# Nanobody substitutions against a dioxygenase ferredoxin protein

The target is a dioxygenase ferredoxin protein from Nitrososphaerota.

Target sequence: MVAWSRVCMVDDVPEGGVAGFGDLLVSRIGGEVRVTARKCTHADADLSCGFAGPDGVRCPLHLSVFDTRDGRPLNPPATEPLRTYNVKIDGGGVYVEQ

Starting nanobody, numbered sequentially along the chain: QVQLQESGGGLVQAGGSLRLSCAASGSFSRIILMGWYRQAPGKEREFVAAISVGGDIGYADSVKGRFTISRDNAKNTVYLQMNSLKPEDTAVYYCAVSFLGRGSAAYWGQGTQVTVSS

Predicted complex (target, then binder):
């Protein structure tokens, strides 16, 4: 059975930024709300401590950028994508399908 | 509370140099990532350089070989040495700092103008 779980409110995430909730990273870039895994695929760094920009989130340890729409790394050393999640917004809440 | 104090911008002729500084002060957890972004009029803010707490460094392709980022951990300060400046480097430069346990977008400097005349 597929269920929707509330992760946060949209307003918990700054526009143009990211925030961590448990093992999830919620991003708010260009007005789009996306959810991915929180840990960088190269060395498990916490992406909520990275820099968000128009091209994605920059890992704070070795500086790979991940596209938050599909999780793909845009530059080494990361080579594996982040897990992504289906998202819906309902009543200002951010939900993921798990 | 976190305060970011930027300095070092200004007007310079093409080929010249500037050194930007940004000091973090106030009450905050461990600094994880420090860096610089810039925004020219009518363009999106773009990455310039970053330096991690572990010393890993990244640069935008457009500035490699001309700009050098460094940090002084004792002073919680990041620097950007900008050499061989071009008119295309004209922008407002923003300091960015992330902290353990906080989102990165919350901690930007007010920006400092760099203008490179041809």
């Amino acid at each position: 059975m597929v269920a929707w779980s509330r992760v946060c409110m949209v307003d918990d995430v700054p526009e143009g930024g990211v925030a961590g909730f448990g093992d999830l990273l919620v991003s708010r870039i260009g007005g789009e709300v996306r959810v991915t895994a929180r840990k960088c695929t190269h060395a498990d760094a916490d992406l909520s401590c990275g820099f968000a920009g128009p091209d994605g989130v920059r890992c704070p340890l070795h500086l790979s950028v991940f596209d938050t729409r599909d999780g793909r790394p845009l530059n080494p050393p990361a080579t594996e994508p982040l897990r992504t999640y289906n998202v819906k917004i309902d009543g200002g809440g951010v939900y993921v399908e798990q | 509370q976190v305060q970011l104090q930027e300095s070092g911008g200004g007007l310079v002729q093409a080929g010249g140099s500037l050194r930007l500084s940004c000091a973090a002060s106030g009450s905050f957890s461990r600094i994880i990532l420090m860096g610089w972004y810039r925004q020219a009029p009518g363009k999106e803010r773009e990455f310039v350089a970053a330096i991690s707490v572990g010393g890993d460094i990244g640069y935008a392709d457009s500035v490699k070989g001309r700009f050098t980022i460094s940090r002084d951990n004792a002073k919680n300060t990041v620097y950007l040495q900008m050499n061989s400046l071009k008119p295309e480097d004209t922008a407002v430069y923003y300091c960015a700092v992330s902290f353990l346990g906080r989102g990165s977008a919350a901690y930007w400097g007010q920006g400092t103008q760099v203008t490179v005349s041809s």

All structures are computed, and the effect of each substitution is inferred from the predicted interface rather than measured.

## 1. L100V

L100V, in the binder's CDR3, leaves predicted binding about the same. Leu100 only grazes target Cys49, and the shorter Val100 makes no lasting contact, so little appears to depend on this side chain. The starting sequence remains the working design.

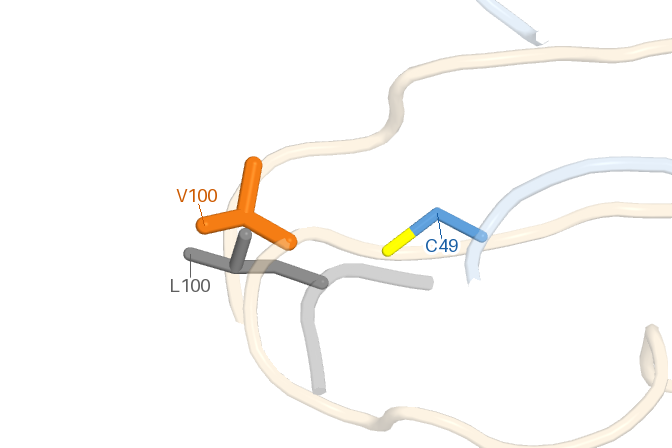
L100V beside target Cys49, with the old side chain in gray, the new one in orange and the target in blue. Here and below, any dashes link polar atoms that lie close in one sampled model; the text counts only contacts that most of the models share.

## 2. R102L

With R102L in CDR3, the modelled interface is essentially unchanged. Neither the charged arginine nor the nonpolar leucine holds a contact with the target, and the substitution is not kept.

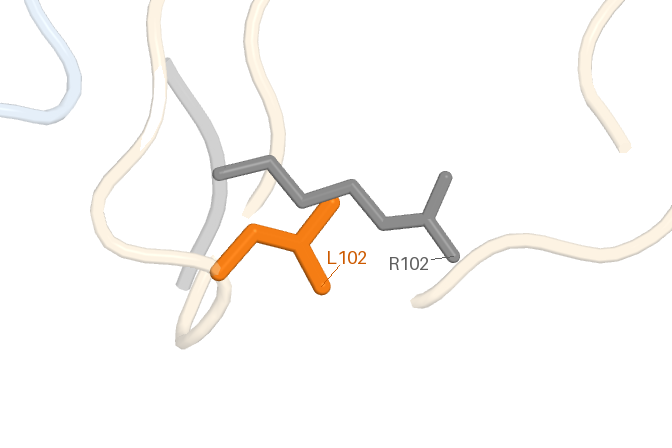
R102L, with no target residue near enough to draw.

## 3. R102M

R102M makes no appreciable difference to predicted binding and is set aside. The flexible methionine, like the arginine it replaces, finds no steady partner, which suggests that position 102 lies outside the interface.

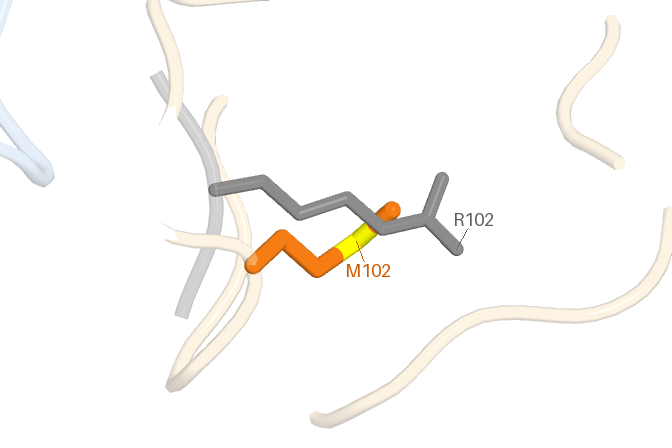
R102M, with no target residue within drawing range.

## 4. L33F and S98L

Together, L33F in CDR1 and S98L in CDR3 are predicted to weaken binding greatly. In the working design, Leu33 rests against target Gly50, Phe51 and Pro60, while Ser98 touches target Cys49 and hydrogen-bonds to its backbone. The variant cannot be placed reliably on the target. Both new side chains are larger, and leucine lacks serine's hydroxyl, so crowding or a lost hydrogen bond could be responsible. Neither is kept.

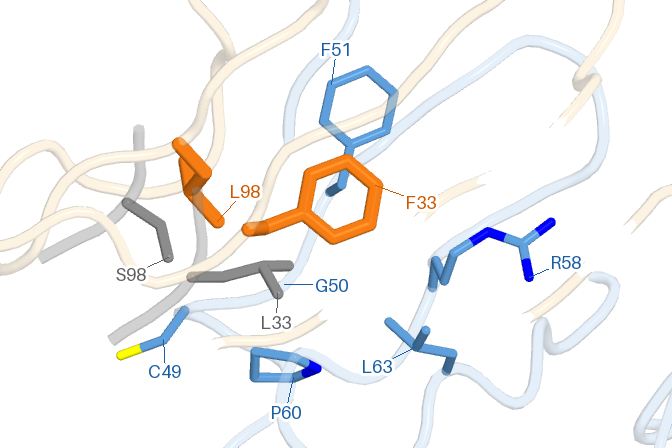
L33F and S98L among target Cys49, Gly50, Phe51 and Pro60.

## 5. G58D

The modelled interface improves with G58D in CDR2. Binder Gly58 only brushes target Leu63, whereas Asp58 packs against it and forms a salt bridge with target Arg58. The gain probably comes from placing a negative charge within reach of that arginine. G58D enters the working design.

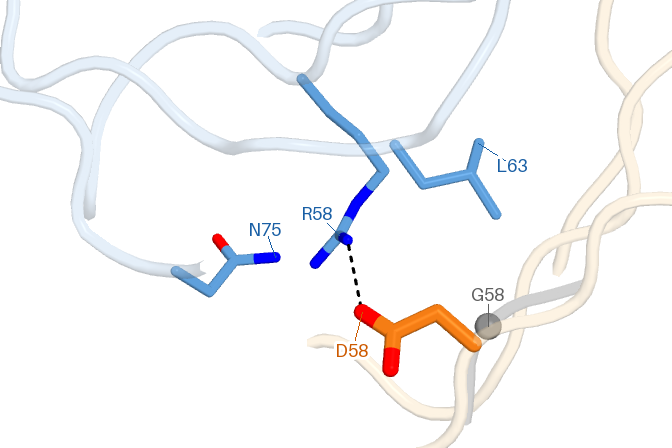
G58D with target Arg58, Leu63 and Asn75.

## 6. S104R

Predicted binding holds level with S104R in CDR3. Ser104 lightly touches target Ser48 and Cys49, while Arg104 reaches the backbone of target Asp12 and hydrogen-bonds to it. The new bond brings no net benefit, perhaps because holding a long, flexible side chain in place has a cost. Ser104 stays.

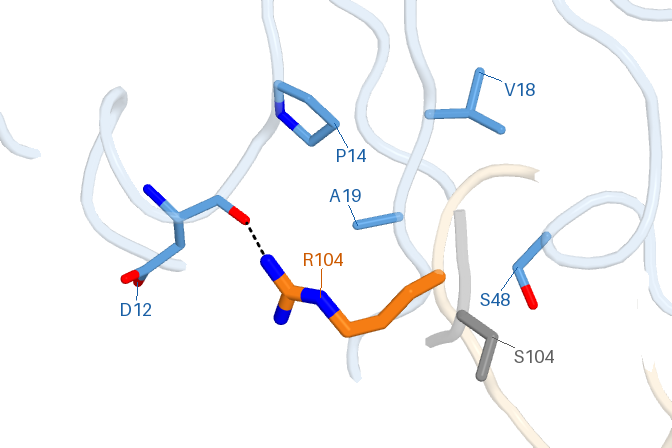
S104R with target Asp12, Pro14, Val18, Ala19 and Ser48.

## 7. A50S

A50S, in CDR2, makes the modelled interface deteriorate sharply. Binder Ala50 lies at the edge of contact with target Arg58 and Leu63, and Ser50 adds only a faint touch on target Phe51. These contacts do not explain so large a loss, although a hydroxyl enclosed without a hydrogen-bond partner is one possibility. Alanine is retained.

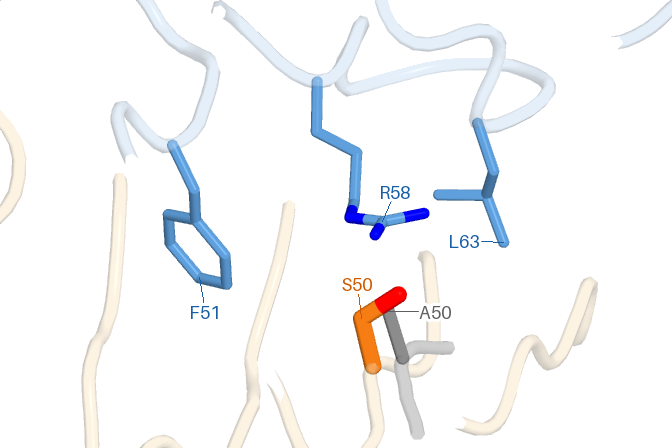
A50S near target Phe51, Arg58 and Leu63.

## 8. L33G and S98H

Combining L33G with S98H is predicted to weaken binding severely, and the pair is discarded. Glycine removes the side chain that meets target Gly50, Phe51 and Pro60. Histidine puts a ring where the small Ser98 bonds to the backbone of target Cys49. No dependable binding arrangement emerges, and this variant alone cannot apportion the loss.

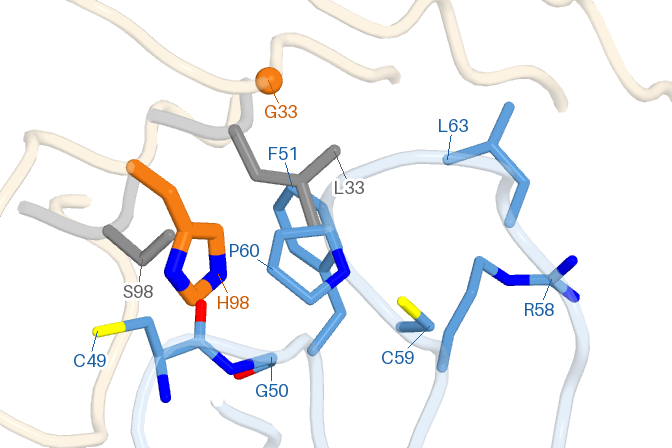
L33G and S98H with target Cys49, Gly50, Phe51 and Pro60.

## 9. A50D and G103K

With A50D in CDR2 and G103K in CDR3, the modelled interface deteriorates greatly. Beforehand, Ala50 skims target Arg58 and Leu63, and Gly103 skims target Ala19, Gly20, Arg38 and Ser48. Afterwards, the binder's placement is uncertain. Either site may lack room for a larger, charged residue, and neither substitution is carried forward.

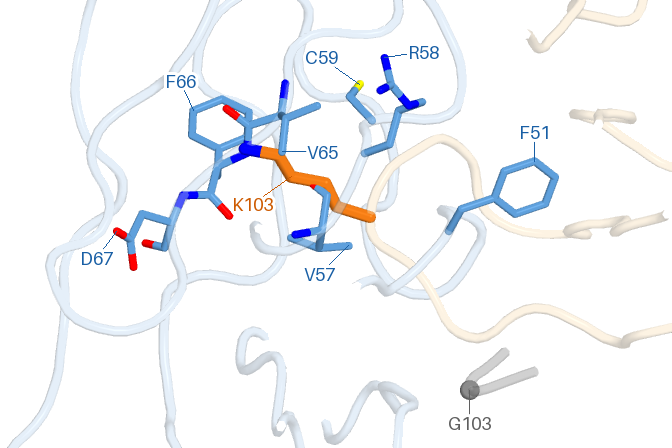
G103K, with the variant laid onto the earlier design's pose, shown with target residues including Phe51, Val57, Arg58 and Asp67.

## 10. L33G

On its own, L33G is predicted to weaken binding and is rejected. The packing of Leu33 against target Gly50, Phe51 and Pro60 dwindles to marginal contact with the last two. Binder Ala50 now meets target Leu63 and binder Ser98 meets target Phe51, but these do not compensate. The loss is smaller than in variant 8, suggesting that S98H adds harm of its own there.

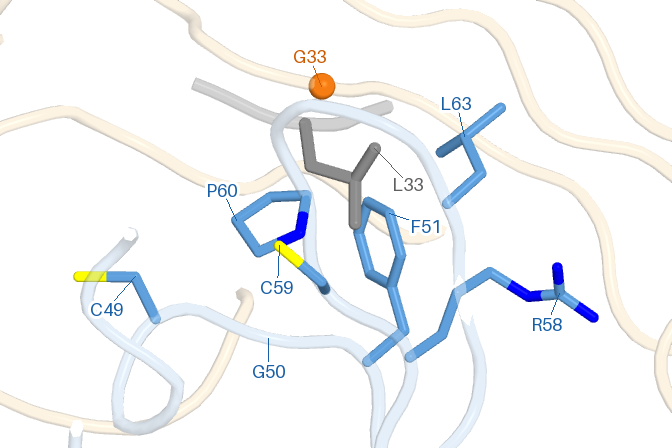
L33G facing target Gly50, Phe51, Pro60 and their neighbours.

## 11. S52T and A105G

S52T in CDR2 and A105G in CDR3 are jointly predicted to strengthen binding. Thr52 gives up serine's hydrogen bond to the backbone of target Leu61 but still packs against that residue and, with an extra methyl group, also reaches target Leu63. Ala105 only grazes target Pro14 and Val18, whereas Gly105 forms a main-chain hydrogen bond with target Ser48, possibly because glycine lets the loop adjust. Binder Ile32 also gains contact with target Cys49. Both substitutions join the working design, with their separate contributions unresolved.

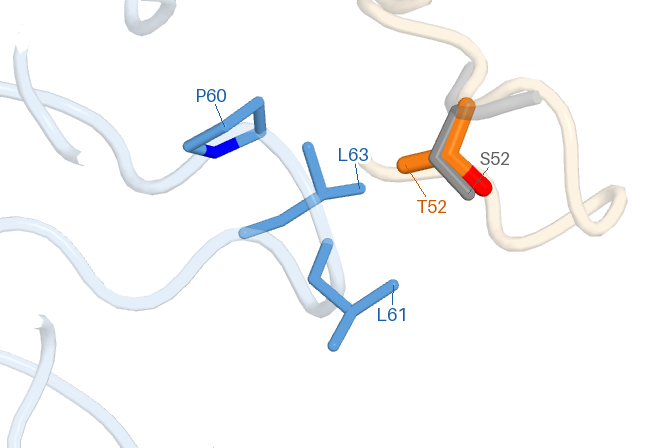
S52T with target Pro60, Leu61 and Leu63.

## 12. L33D

L33D causes a steep deterioration of the modelled interface and is not adopted. Where leucine covers target Gly50, Phe51 and Pro60, aspartate yields no well-defined complex. A carboxylate is costly to bury against a nonpolar patch, and together with L33G this points to a need for hydrophobic packing here.

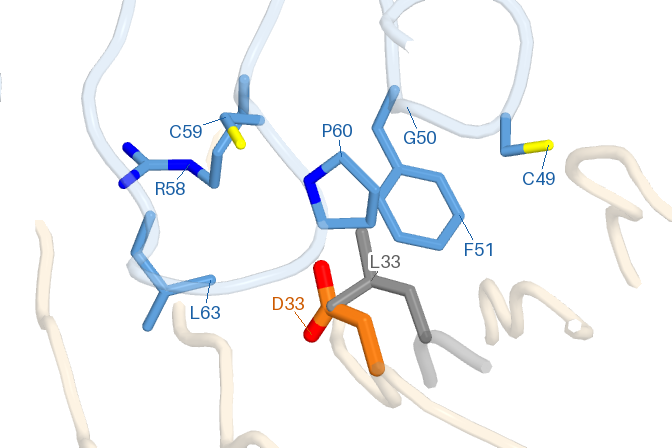
L33D with target residues including Gly50, Phe51 and Pro60.

## 13. G35Y

Binding is predicted to be much weaker with G35Y in CDR1. Gly35 scarcely reaches target Phe51, while Tyr35 packs against target Phe51 and Arg58, and binder Trp108 also meets that phenylalanine. However, binder Ile32 and Ser98 lose their packing against target Cys49, and binder Leu33 loses target Phe51. The large ring seems to displace contacts worth more than those it adds, so Gly35 stays.

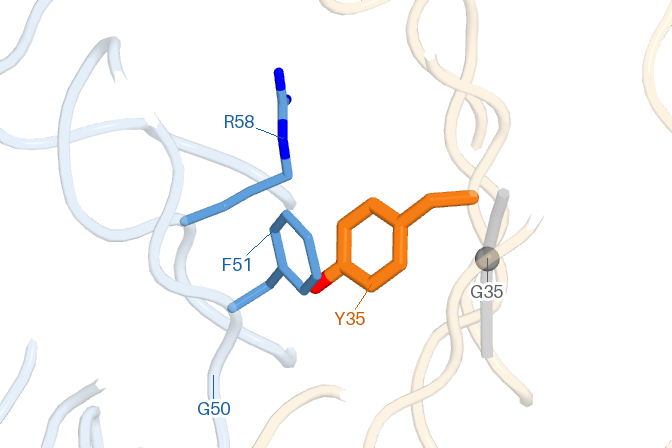
G35Y with target Gly50, Phe51 and Arg58.

## 14. A50T and A96S

The modelled interface deteriorates markedly when A50T is paired with A96S in CDR3. Thr50 packs against target Leu63, which alanine only brushes, and Ser96 preserves alanine's contact with target Phe51. Meanwhile, binder Thr52 loses its packing against target Leu61, as does binder Asp58 against target Leu63. Threonine may unsettle its CDR2 neighbours, in keeping with the sensitivity seen with A50S, but a cost from the polar Ser96 cannot be excluded. Both are dropped.

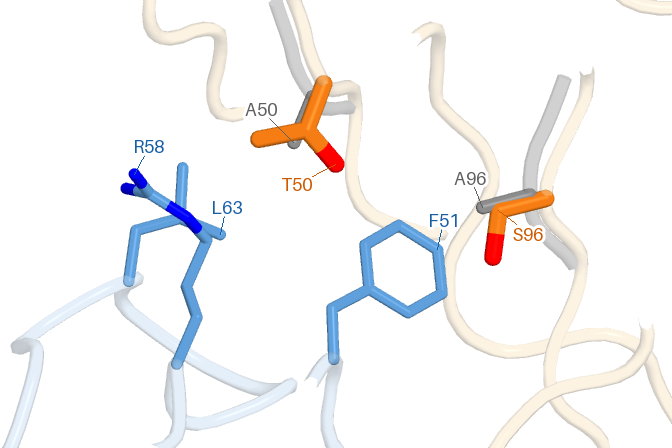
A50T and A96S with target Phe51, Arg58 and Leu63.

## 15. A106P

A106P, in CDR3, is predicted to strengthen binding and is carried forward. Alanine and proline both lie against target Phe51, and the contacts change elsewhere. Binder Ala50 now packs against target Phe51, Ser98 gains a hydrogen bond to the backbone of target Gly50, and Ser104 meets target Pro14. In exchange, Ile32 loses target Cys49, Thr52 loses target Leu61, and Gly105 loses its bond to target Ser48. Proline restricts the backbone and may hold CDR3 in a better-fitting shape.

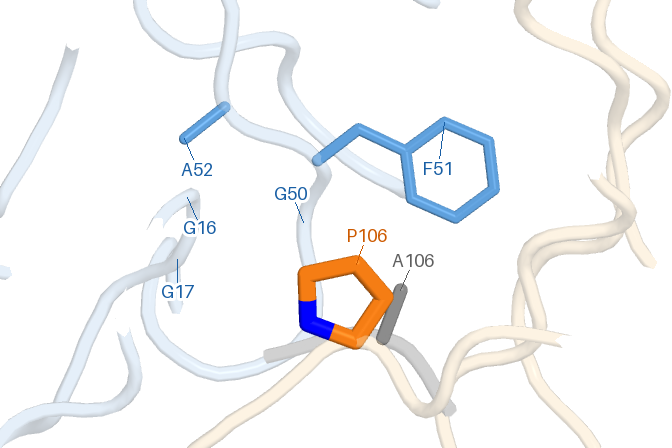
A106P with target Gly16, Gly17, Gly50, Phe51 and Ala52.

## 16. D58F

A large predicted weakening of binding follows D58F. Binder Asp58 pairs with target Arg58 and packs against target Leu63, whereas the phenylalanine variant has no reliable placement. The bulky, neutral ring cannot form the salt bridge, and the result fits the earlier advantage of aspartate over glycine. Asp58 is retained.

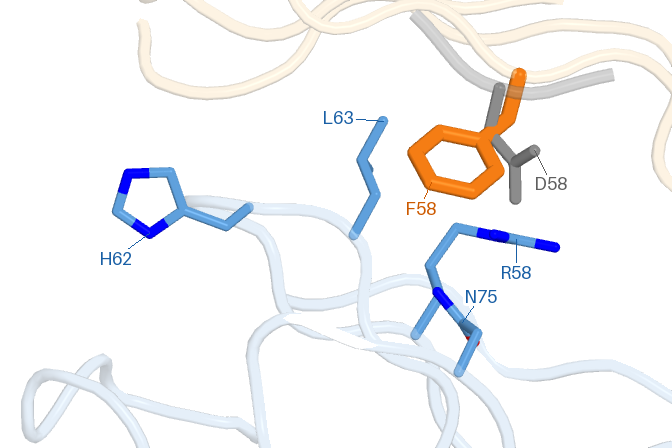
D58F with target Arg58, His62, Leu63 and Asn75.

## 17. I32L and S104M

I32L in CDR1 and S104M in CDR3 together leave the modelled interface about as good as before. Binder residue 32 trades target Pro60 for Cys49, and Met104 lies against target Pro14 and Ala19 just as serine does. Binder Leu33 gains target Leu63, while Ser98 loses its hydrogen bond to target Gly50. Gains and losses may cancel, and the working design is unchanged.

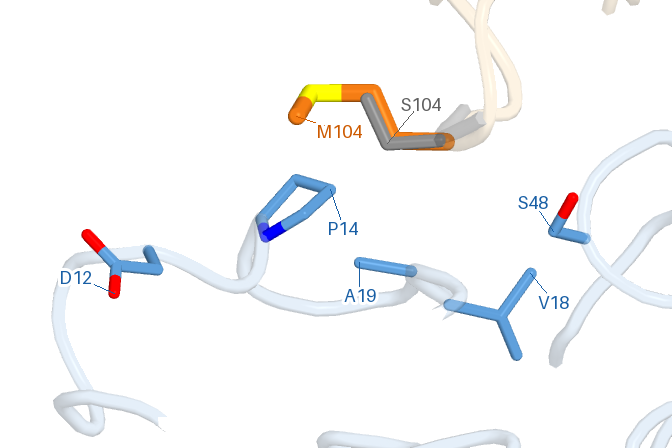
S104M with target Asp12, Pro14, Val18, Ala19 and Ser48.

## The final design and what the target favors

The best design carries S52T, G58D, A105G and A106P. It is predicted to bind far better than the starting nanobody, and its interface is modelled with confidence.

Final sequence: QVQLQESGGGLVQAGGSLRLSCAASGSFSRIILMGWYRQAPGKEREFVAAITVGGDIDYADSVKGRFTISRDNAKNTVYLQMNSLKPEDTAVYYCAVSFLGRGSGPYWGQGTQVTVSS

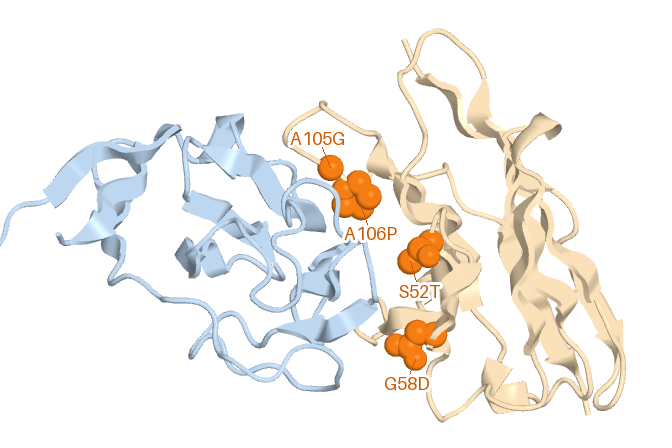
The final complex, with the target in pale blue, the binder in pale orange and side chains that differ from the start as orange spheres.

The predictions favor a close, largely nonpolar fit around target Phe51, supplied by binder Leu33, Tyr37, Ala50, Ala96 and Pro106, with Ile32 and Leu33 covering target Pro60. Among the residues tried, leucine does best at position 33, glycine at 35, alanine at 50 and proline at 106.

Around target Arg58 and Leu63, they favor an acidic residue at binder position 58, accompanied by packing from Phe47 and Thr52. In CDR3, small residues bond to the target's main chain: Ser98 to target Cys49 and Gly50, Gly103 to target Gly20, and Gly105 to target Val18. The predicted benefit of Thr52 and Gly105 is known only as a pair.

The predictions argue against removing or charging the Leu33 side chain, placing an aromatic ring at binder position 35 or 58, or making position 50 larger and polar. Larger residues at 98 and 103 also fare poorly, though they are tested only alongside other substitutions. The changes tried at 100, 102 and 104 make little difference, and added contacts alone do not ensure stronger predicted binding.